# Interface variants of a minibinder against a Mor transcription activator family protein

The starting design is an 86-residue, three-helix minibinder that lies against a Mor transcription activator family protein from the Burkholderia cepacia complex. All structures described here are computed models, and all binding outcomes are predictions drawn from them, not measurements.

Target sequence: MSTPRTLLDMVAIIGVEASLQLVAHFGGSTLEIPADPFGRGKNAFANLECALGHDAAVKLCKAYAYERVYVPRRAAELRAQRNQKIVREFNAGVSVPELTKRHRLSDRWVWRILKSTSLEPQQSQLPLFE

Starting design: SPYEEAVEEHERDFERALAAAHGVSPELKRAFRKAFGAVARSIRRRIAALARAEAAGDEDEEDRLEEEIEILLAFLAELILELQNQ

Co-folded model of the target and the binder:
Amino acid sequence: MSTPRTLLDMVAIIGVEASLQLVAHFGGSTLEIPADPFGRGKNAFANLECALGHDAAVKLCKAYAYERVYVPRRAAELRAQRNQKIVREFNAGVSVPELTKRHRLSDRWVWRILKSTSLEPQQSQLPLFE
Amino acid sequence: SPYEEAVEEHERDFERALAAAHGVSPELKRAFRKAFGAVARSIRRRIAALARAEAAGDEDEEDRLEEEIEILLAFLAELILELQNQ
């Protein structure tokens, strides 16, 4: 009987590389694992196979058949929280070199986080709910 | 590299969490060590690959590798939290 899904379990079942690809492609989403990867579930299996590779997709289906699997949200949530903090600190005047030290990221990646956020509507003008 | 420093910091945190995990079975501790070690090795392979991509000027590969390293560092942090919550 399956219990709550943890990153430990995911890594043990499908490995680090497949877990990485799962989070990269599906992080923060609930994923319905097909019970019949070669019949009714073949389209869902094809999406998993495209993202994870054949062996990992088969392992996932064998381990979690008939289940809705939440792709590790805690890792995605931690990243989102860290990224929001970076944006807030930048808007408060913290330099990019200081952001790289605080958050242990490269300059290149800090700029990517800042640029990806600036593609959204400007909401920093009004400090309300957002 | 800021990434290598981050891995080393998480490794120290993980060992402290293991030392504090008095009610966790040896089997479960071995599972955490195995998973954590695999993630750390994956990060280190990517740090080496990133240095090569930087030398080659391959910006798309640099972007991919840095995103993957960021996610894998979050995996290390999550495994530590999972161990602490046992």

Binder helix 1 meets the target loop at R104, L105 and S106. Helix 2 covers target L8, V11 and V16 and makes salt bridges to E17. Helix 3 supplies most of the interface: its acidic first half faces target W109 and the surrounding arginines, while its more hydrophobic second half rests on target L7, L20 and V23. Each mutant is made from, and compared with, the current lead, which is initially the starting design.

## The target's N-terminal helices and W109 surface

F32L is predicted to retain the affinity of the current lead. On binder helix 2, leucine touches target L8 just as phenylalanine does, although binder A35 loses target V11 and binder E82 no longer nestles against target L7. An aromatic ring seems unnecessary here. The edit is not carried forward.

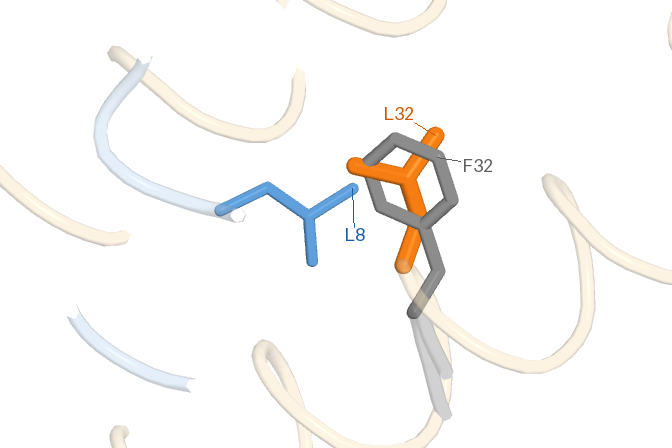
Binder edit F32L beside target L8, with the old side chain in gray, the new one in orange and the target in blue. These views use one predicted model apiece and draw its polar contacts as dashes; some don't hold up in repeat predictions, and the text doesn't count them.

Against the current lead, the computed outcome for V39L with D63P is flat for binding. The larger leucine on helix 2 still meets target V16. Proline on helix 3 gives up the aspartate's salt bridges to target R108 and R112 but touches R112, and helix 1 loses contacts at target L105 and S106. Those salt bridges appear dispensable in this setting. Neither edit is kept.

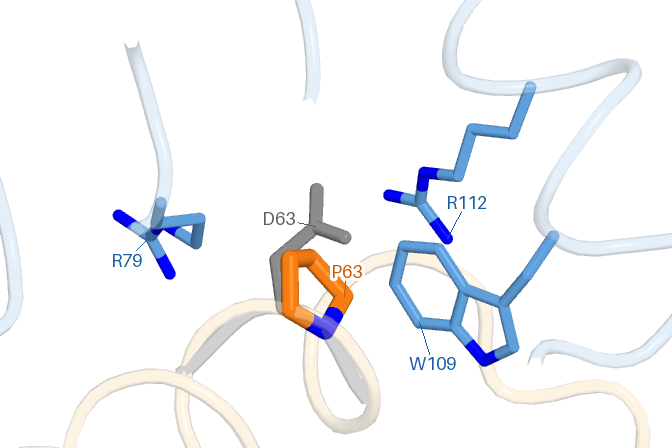
Binder edit D63P near target R79, W109 and R112, with the earlier binder superimposed on the mutant's pose.

In this model, L79M with E82P appears to leave the binder worse at binding the target. Near the end of helix 3, methionine keeps target L7 but loses L8. Proline makes no stable contact, whereas glutamate hydrogen-bonds to the backbone of target L7 and L8. Poorer hydrophobic fit or distortion of the helix by proline could be responsible, and both edits are dropped.

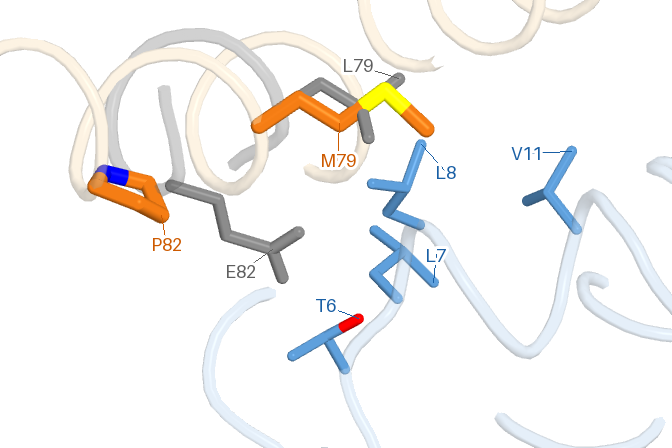
Binder edits L79M and E82P with target T6, L7, L8 and V11.

For V39R with E67T, predicted affinity is greatly diminished. In the current lead, V39 on helix 2 touches target V16 and E67 on helix 3 lies against target W109. The mutant cannot be placed reliably on the target, so its contacts are unknown. A long, charged arginine plausibly suits the nonpolar V16 site less well than valine or leucine, but threonine, a weak helix former, may also contribute. The pair is discarded.

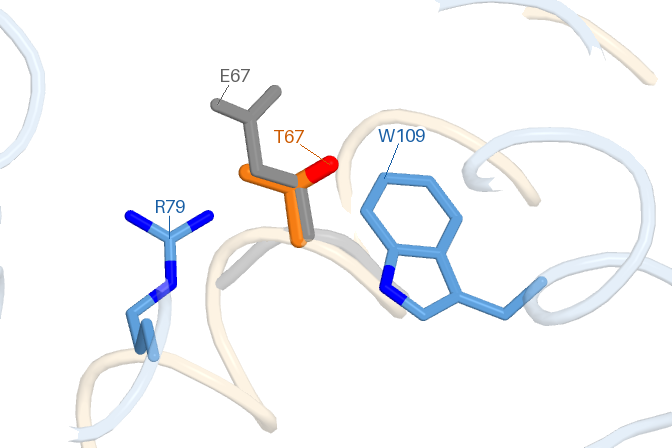
Binder edit E67T near target R79 and W109, with the mutant superimposed on the earlier pose.

## The target's L20 patch and the binder's periphery

The computed effect of E68Q on binding is neutral. Glutamate and glutamine both rest against target L20 from the middle of helix 3, suggesting that this contact uses their shared aliphatic stem and has no need of charge. The current lead is unchanged.

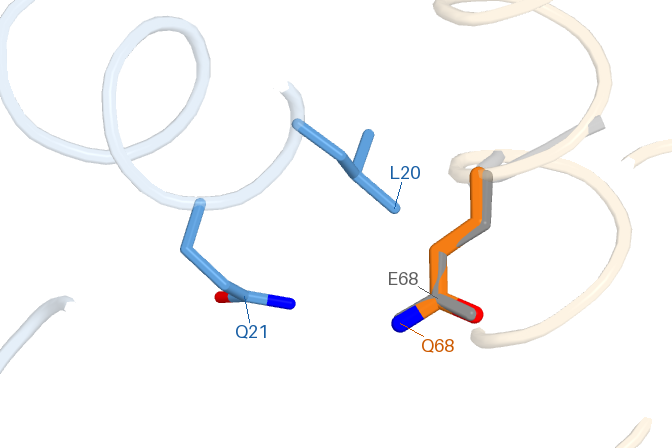
Binder edit E68Q with target L20 and Q21.

As modelled, A48K leaves the binder no better or worse at binding. Neither alanine nor lysine makes a lasting target contact from this helix 2 position, which probably explains why the added length and charge are tolerated. Alanine stays.

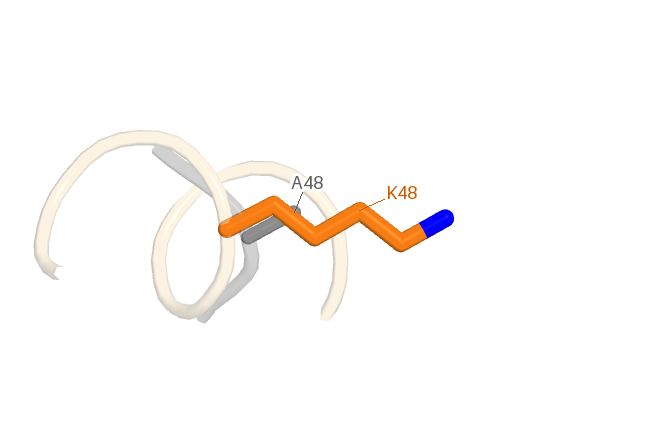
Binder edit A48K, with no target residue near enough to be drawn.

E62M with F75M improves predicted affinity over the current lead. Both edits lie on helix 3. Binder M62 still touches target R108, whose salt bridge with position 62 gives way to one with binder E66. Binder M75 keeps target L7, S19 and L20 but lacks the ring's contacts with target V23 and A75. Binder E70 and I71 also lose close packing with target R82 and V23, respectively. Flexible methionine may fit the hydrophobic patch more easily, or the new salt bridge may be better placed; neither edit can be credited alone. This mutant becomes the current lead.

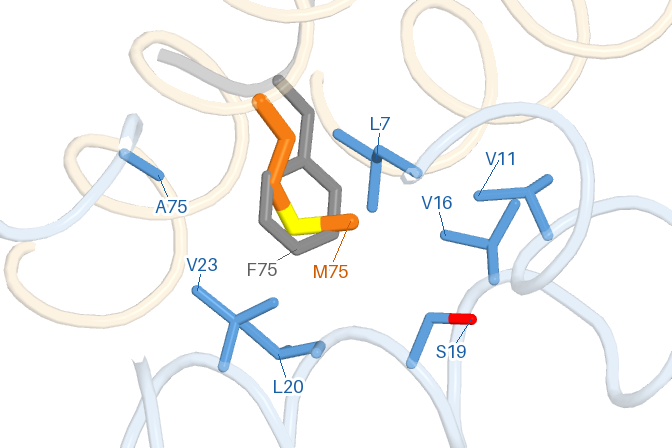
Binder edit F75M among target L7, V11, V16, S19, L20, V23 and A75.

Computed against this new lead, E78L is flat for binding. Leucine, late in helix 3, keeps target L7 and R74 and exchanges a hydrogen bond to the backbone of target A75 for nonpolar contact. Binder L81 loses target R74. The gains and losses may cancel, and the edit is set aside.

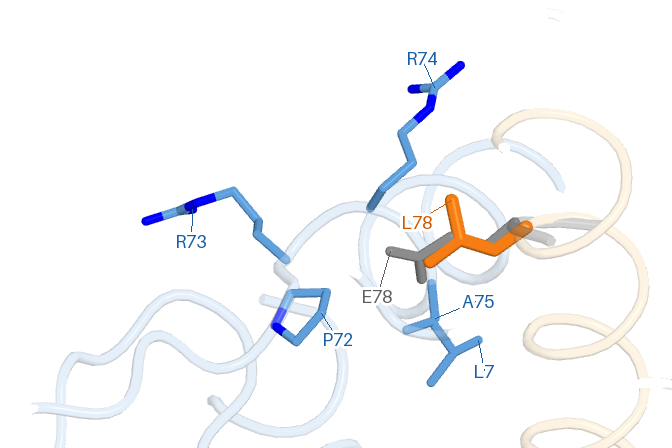
Binder edit E78L with target L7, P72, R73, R74 and A75.

## The target's R104 loop and adjoining helix

In the model, E5D appears to make binding neither stronger nor weaker. In the current lead, E5 on helix 1 forms a salt bridge with target R104; the shorter aspartate touches R104 without it. That bridge seems to add little, and the edit is not kept.

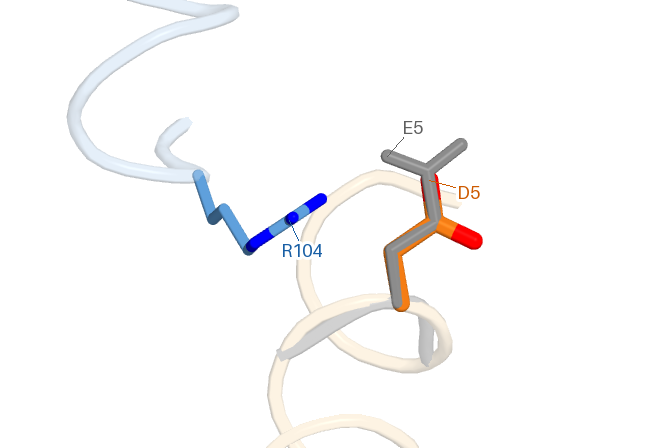
Binder edit E5D beside target R104.

With E66T and E67W, predicted affinity falls below that of the current lead. On helix 3, E66 hydrogen-bonds to target S106, pairs with R108 and lies against W109, whereas threonine has no stable contact. Binder position 67 leaves target W109 for L78, R79 and R82 as the pose shifts. The tip of helix 1 loses loop contacts, and binder D60 and R64 approach like charges at target E98 and R104. Either the lost glutamate anchor or the bulky tryptophan could drive this movement. Both edits are rejected.

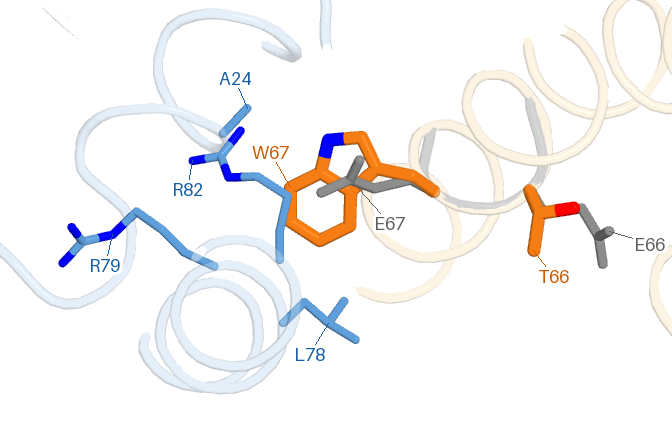
Binder edits E66T and E67W near target A24, L78, R79 and R82, with the earlier binder superimposed on the mutant's pose.

P2Q with A35V is computed to bind about as well as the current lead. At the start of helix 1, glutamine preserves proline's contacts with target R104 and L105. On helix 2, valine reaches target L8 and A12 as well as V11. The contacts do not explain why this wider coverage brings no gain, and the current lead stands.

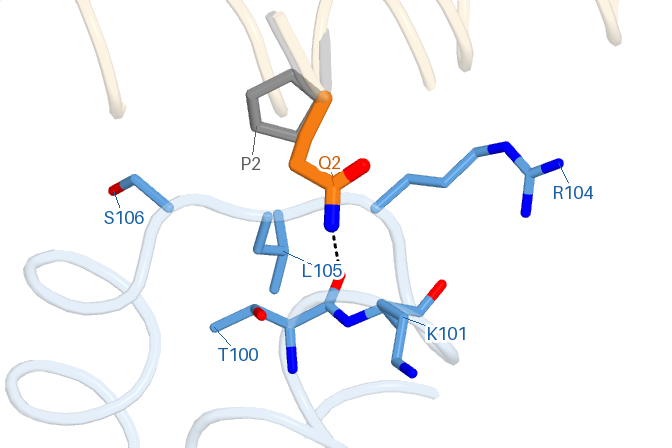
Binder edit P2Q with target T100, K101, R104, L105 and S106.

In this model, E59D with E66R appears to weaken binding. Early in helix 3, position 59 loses its backbone hydrogen bond to target R108, while R66 keeps none of glutamate's contacts with target S106, R108 and W109. Binder P2 and Y3 also lose loop contacts. Placing a positive charge near target R108 is a likely cause, though E59D is not excluded. Neither edit is retained.

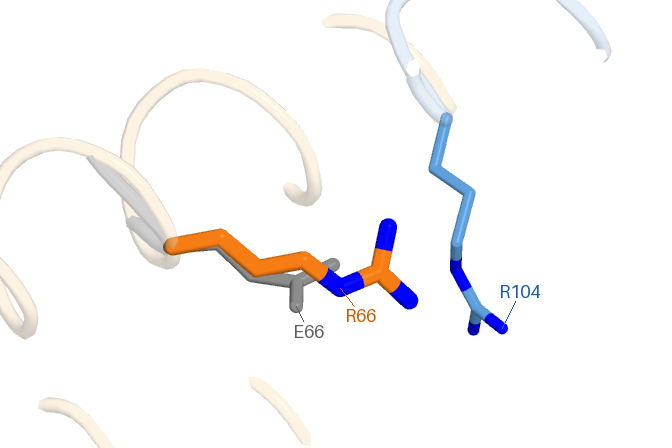
Binder edit E66R near target R104, with the earlier binder superimposed on the mutant's pose.

A6N raises predicted affinity above that of the current lead. Alanine on helix 1 simply touches target R104. Asparagine keeps that contact and adds hydrogen bonds to the backbone of target H103 and R104. Loops often leave backbone groups available to a small amide, and these bonds probably account for the gain, despite loss of the salt bridge from binder E5 to target R104. A6N joins E62M and F75M in the current lead.

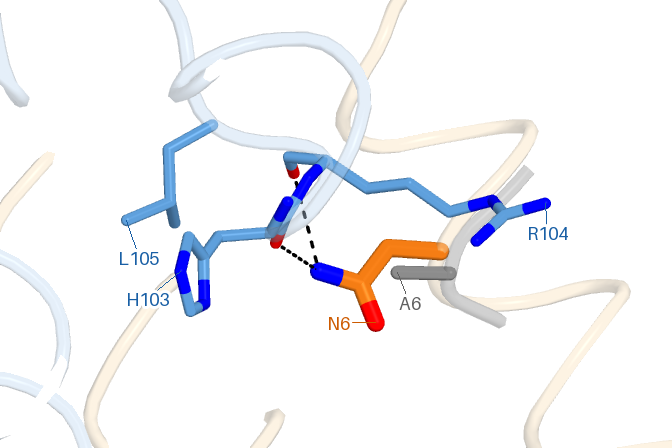
Binder edit A6N with target H103, R104 and L105.

The computed outcome for R45K with E66K is strongly negative for binding. On helix 2, lysine preserves arginine's charge but not its salt bridge to target E17. On helix 3, K66 loses target S106, R108 and W109. Helix 1 again sheds loop contacts, while binder E78 gains target P72. Removal of E66 is a recurring suspect, here perhaps compounded by the loss on helix 2. The mutant is discarded.

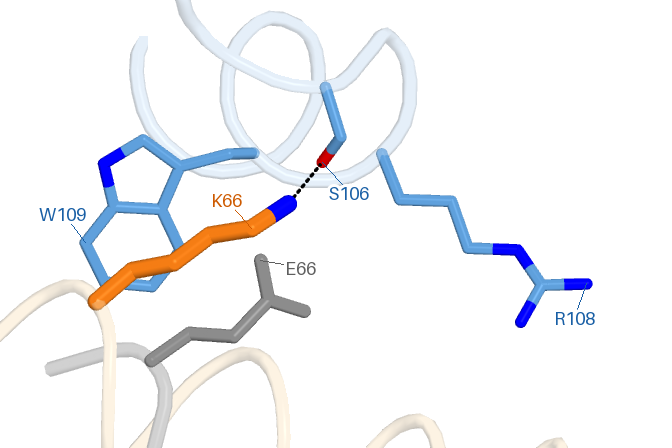
Binder edit E66K with target S106, R108 and W109.

As modelled, D63Y with E66I leaves the binder far worse at binding. Both new helix 3 side chains touch target W109, and tyrosine also meets R112, but the original salt bridges to target R108 and R112 and the hydrogen bond to S106 disappear. Binder Y3 and N6 lose hydrogen bonds to the loop as well. Since the D63P mutant is tolerated, E66I is the likelier cause, although tyrosine's bulk may matter. Neither edit is carried forward.

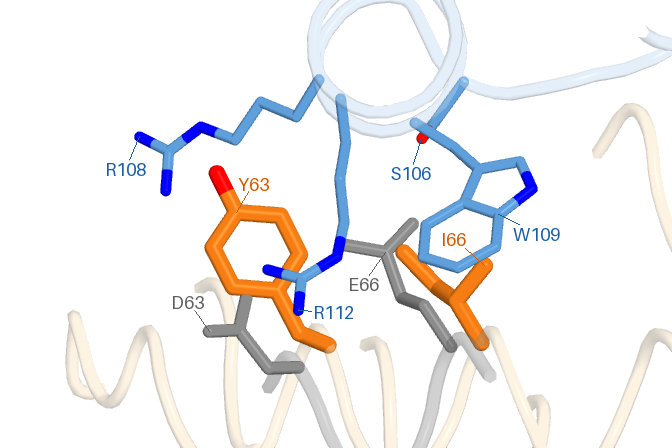
Binder edits D63Y and E66I with target S106, R108, W109 and R112.

## Polar contacts around the hydrophobic patch

Predicted affinity is retained with E82I. At the end of helix 3, isoleucine touches target L7 but gives up T6 and the hydrogen bonds to the L7 and L8 backbone; binder A31 also loses target L8. Those bonds thus seem optional, pointing to proline itself or L79M as the problem in the earlier pair. The current lead keeps E82.

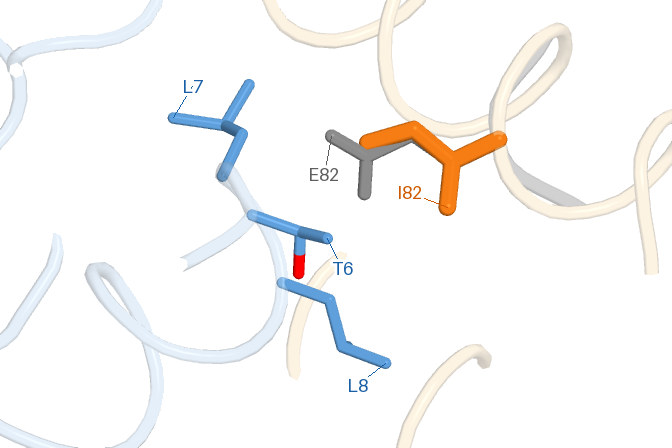
Binder edit E82I with target T6, L7 and L8.

Computed against the current lead, N6V with E68Q is unfavorable for binding. Valine still touches target R104, but its side chain cannot hydrogen-bond to the loop backbone, and binder P2 and Y3 lose target L105 and S106, respectively. Binder Q68 keeps target L20. Because E68Q alone is neutral in the starting design, N6V probably causes the decline. Both edits are dropped.

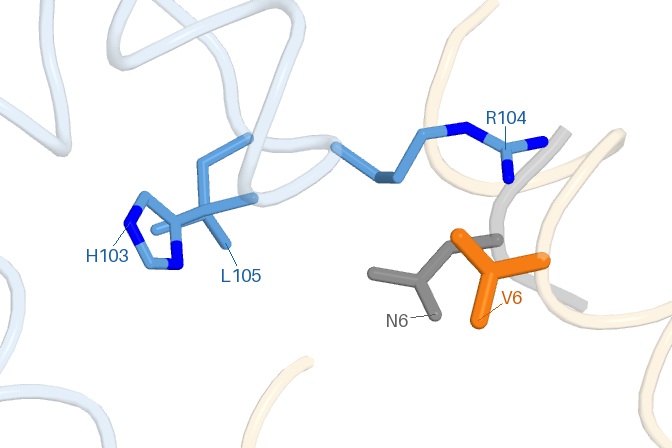
Binder edit N6V with target H103, R104 and L105.

In this model, M62Q with E70D appears to leave the binder better at binding the target. On helix 3, glutamine lies against target R108 as methionine does. Aspartate preserves glutamate's salt bridges to target R79 and R82 and its hydrogen bond to W109. The unchanged contacts neither explain the gain nor assign it to one edit, though a shorter acid might lose less freedom on binding. Both edits are kept.

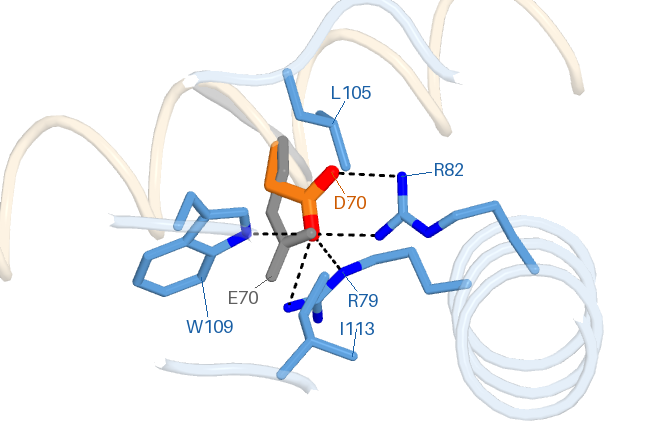
Binder edit E70D with target R79, R82, L105, W109 and I113.

## The whole interface

The best design in the series carries A6N, E62Q, E70D and F75M relative to the start. It is predicted to bind far better than the starting design, and its interface is modelled with confidence.

Final design: SPYEENVEEHERDFERALAAAHGVSPELKRAFRKAFGAVARSIRRRIAALARAEAAGDEDEQDRLEEEIDILLAMLAELILELQNQ

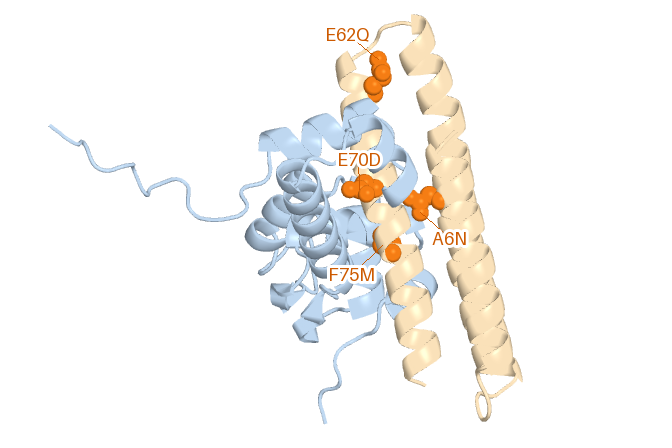
The final complex, with the target in pale blue, the binder in pale orange and side chains that differ from the start as orange spheres.

The predictions favor an acidic face on helix 3 opposite the target's arginines and W109. Glutamate at binder position 66 appears central, linking target S106, R108 and W109: every mutant replacing it fares worse, although each also carries another edit. Aspartate at 70 serves target R79 and R82 and is favored together with glutamine at 62. On helix 1, asparagine at 6, which bonds to the target loop's backbone, has the clearest individual support.

Against target L7, L8, V16 and L20, the favored designs keep hydrophobic side chains: phenylalanine or leucine at binder position 32, valine or leucine at 39, isoleucine at 71, methionine at 75 and leucine at 79. They also retain arginine at 45 opposite target E17. Binder positions 5, 48, 68 and 78 tolerate the single edits tried, as 82 tolerates isoleucine. The predictions argue against reversing or removing the charge at 66 and against losing the amide at 6. Arginine at 39, threonine or tryptophan at 67 and proline at 82 also warrant caution, though the evidence for each comes only from paired edits.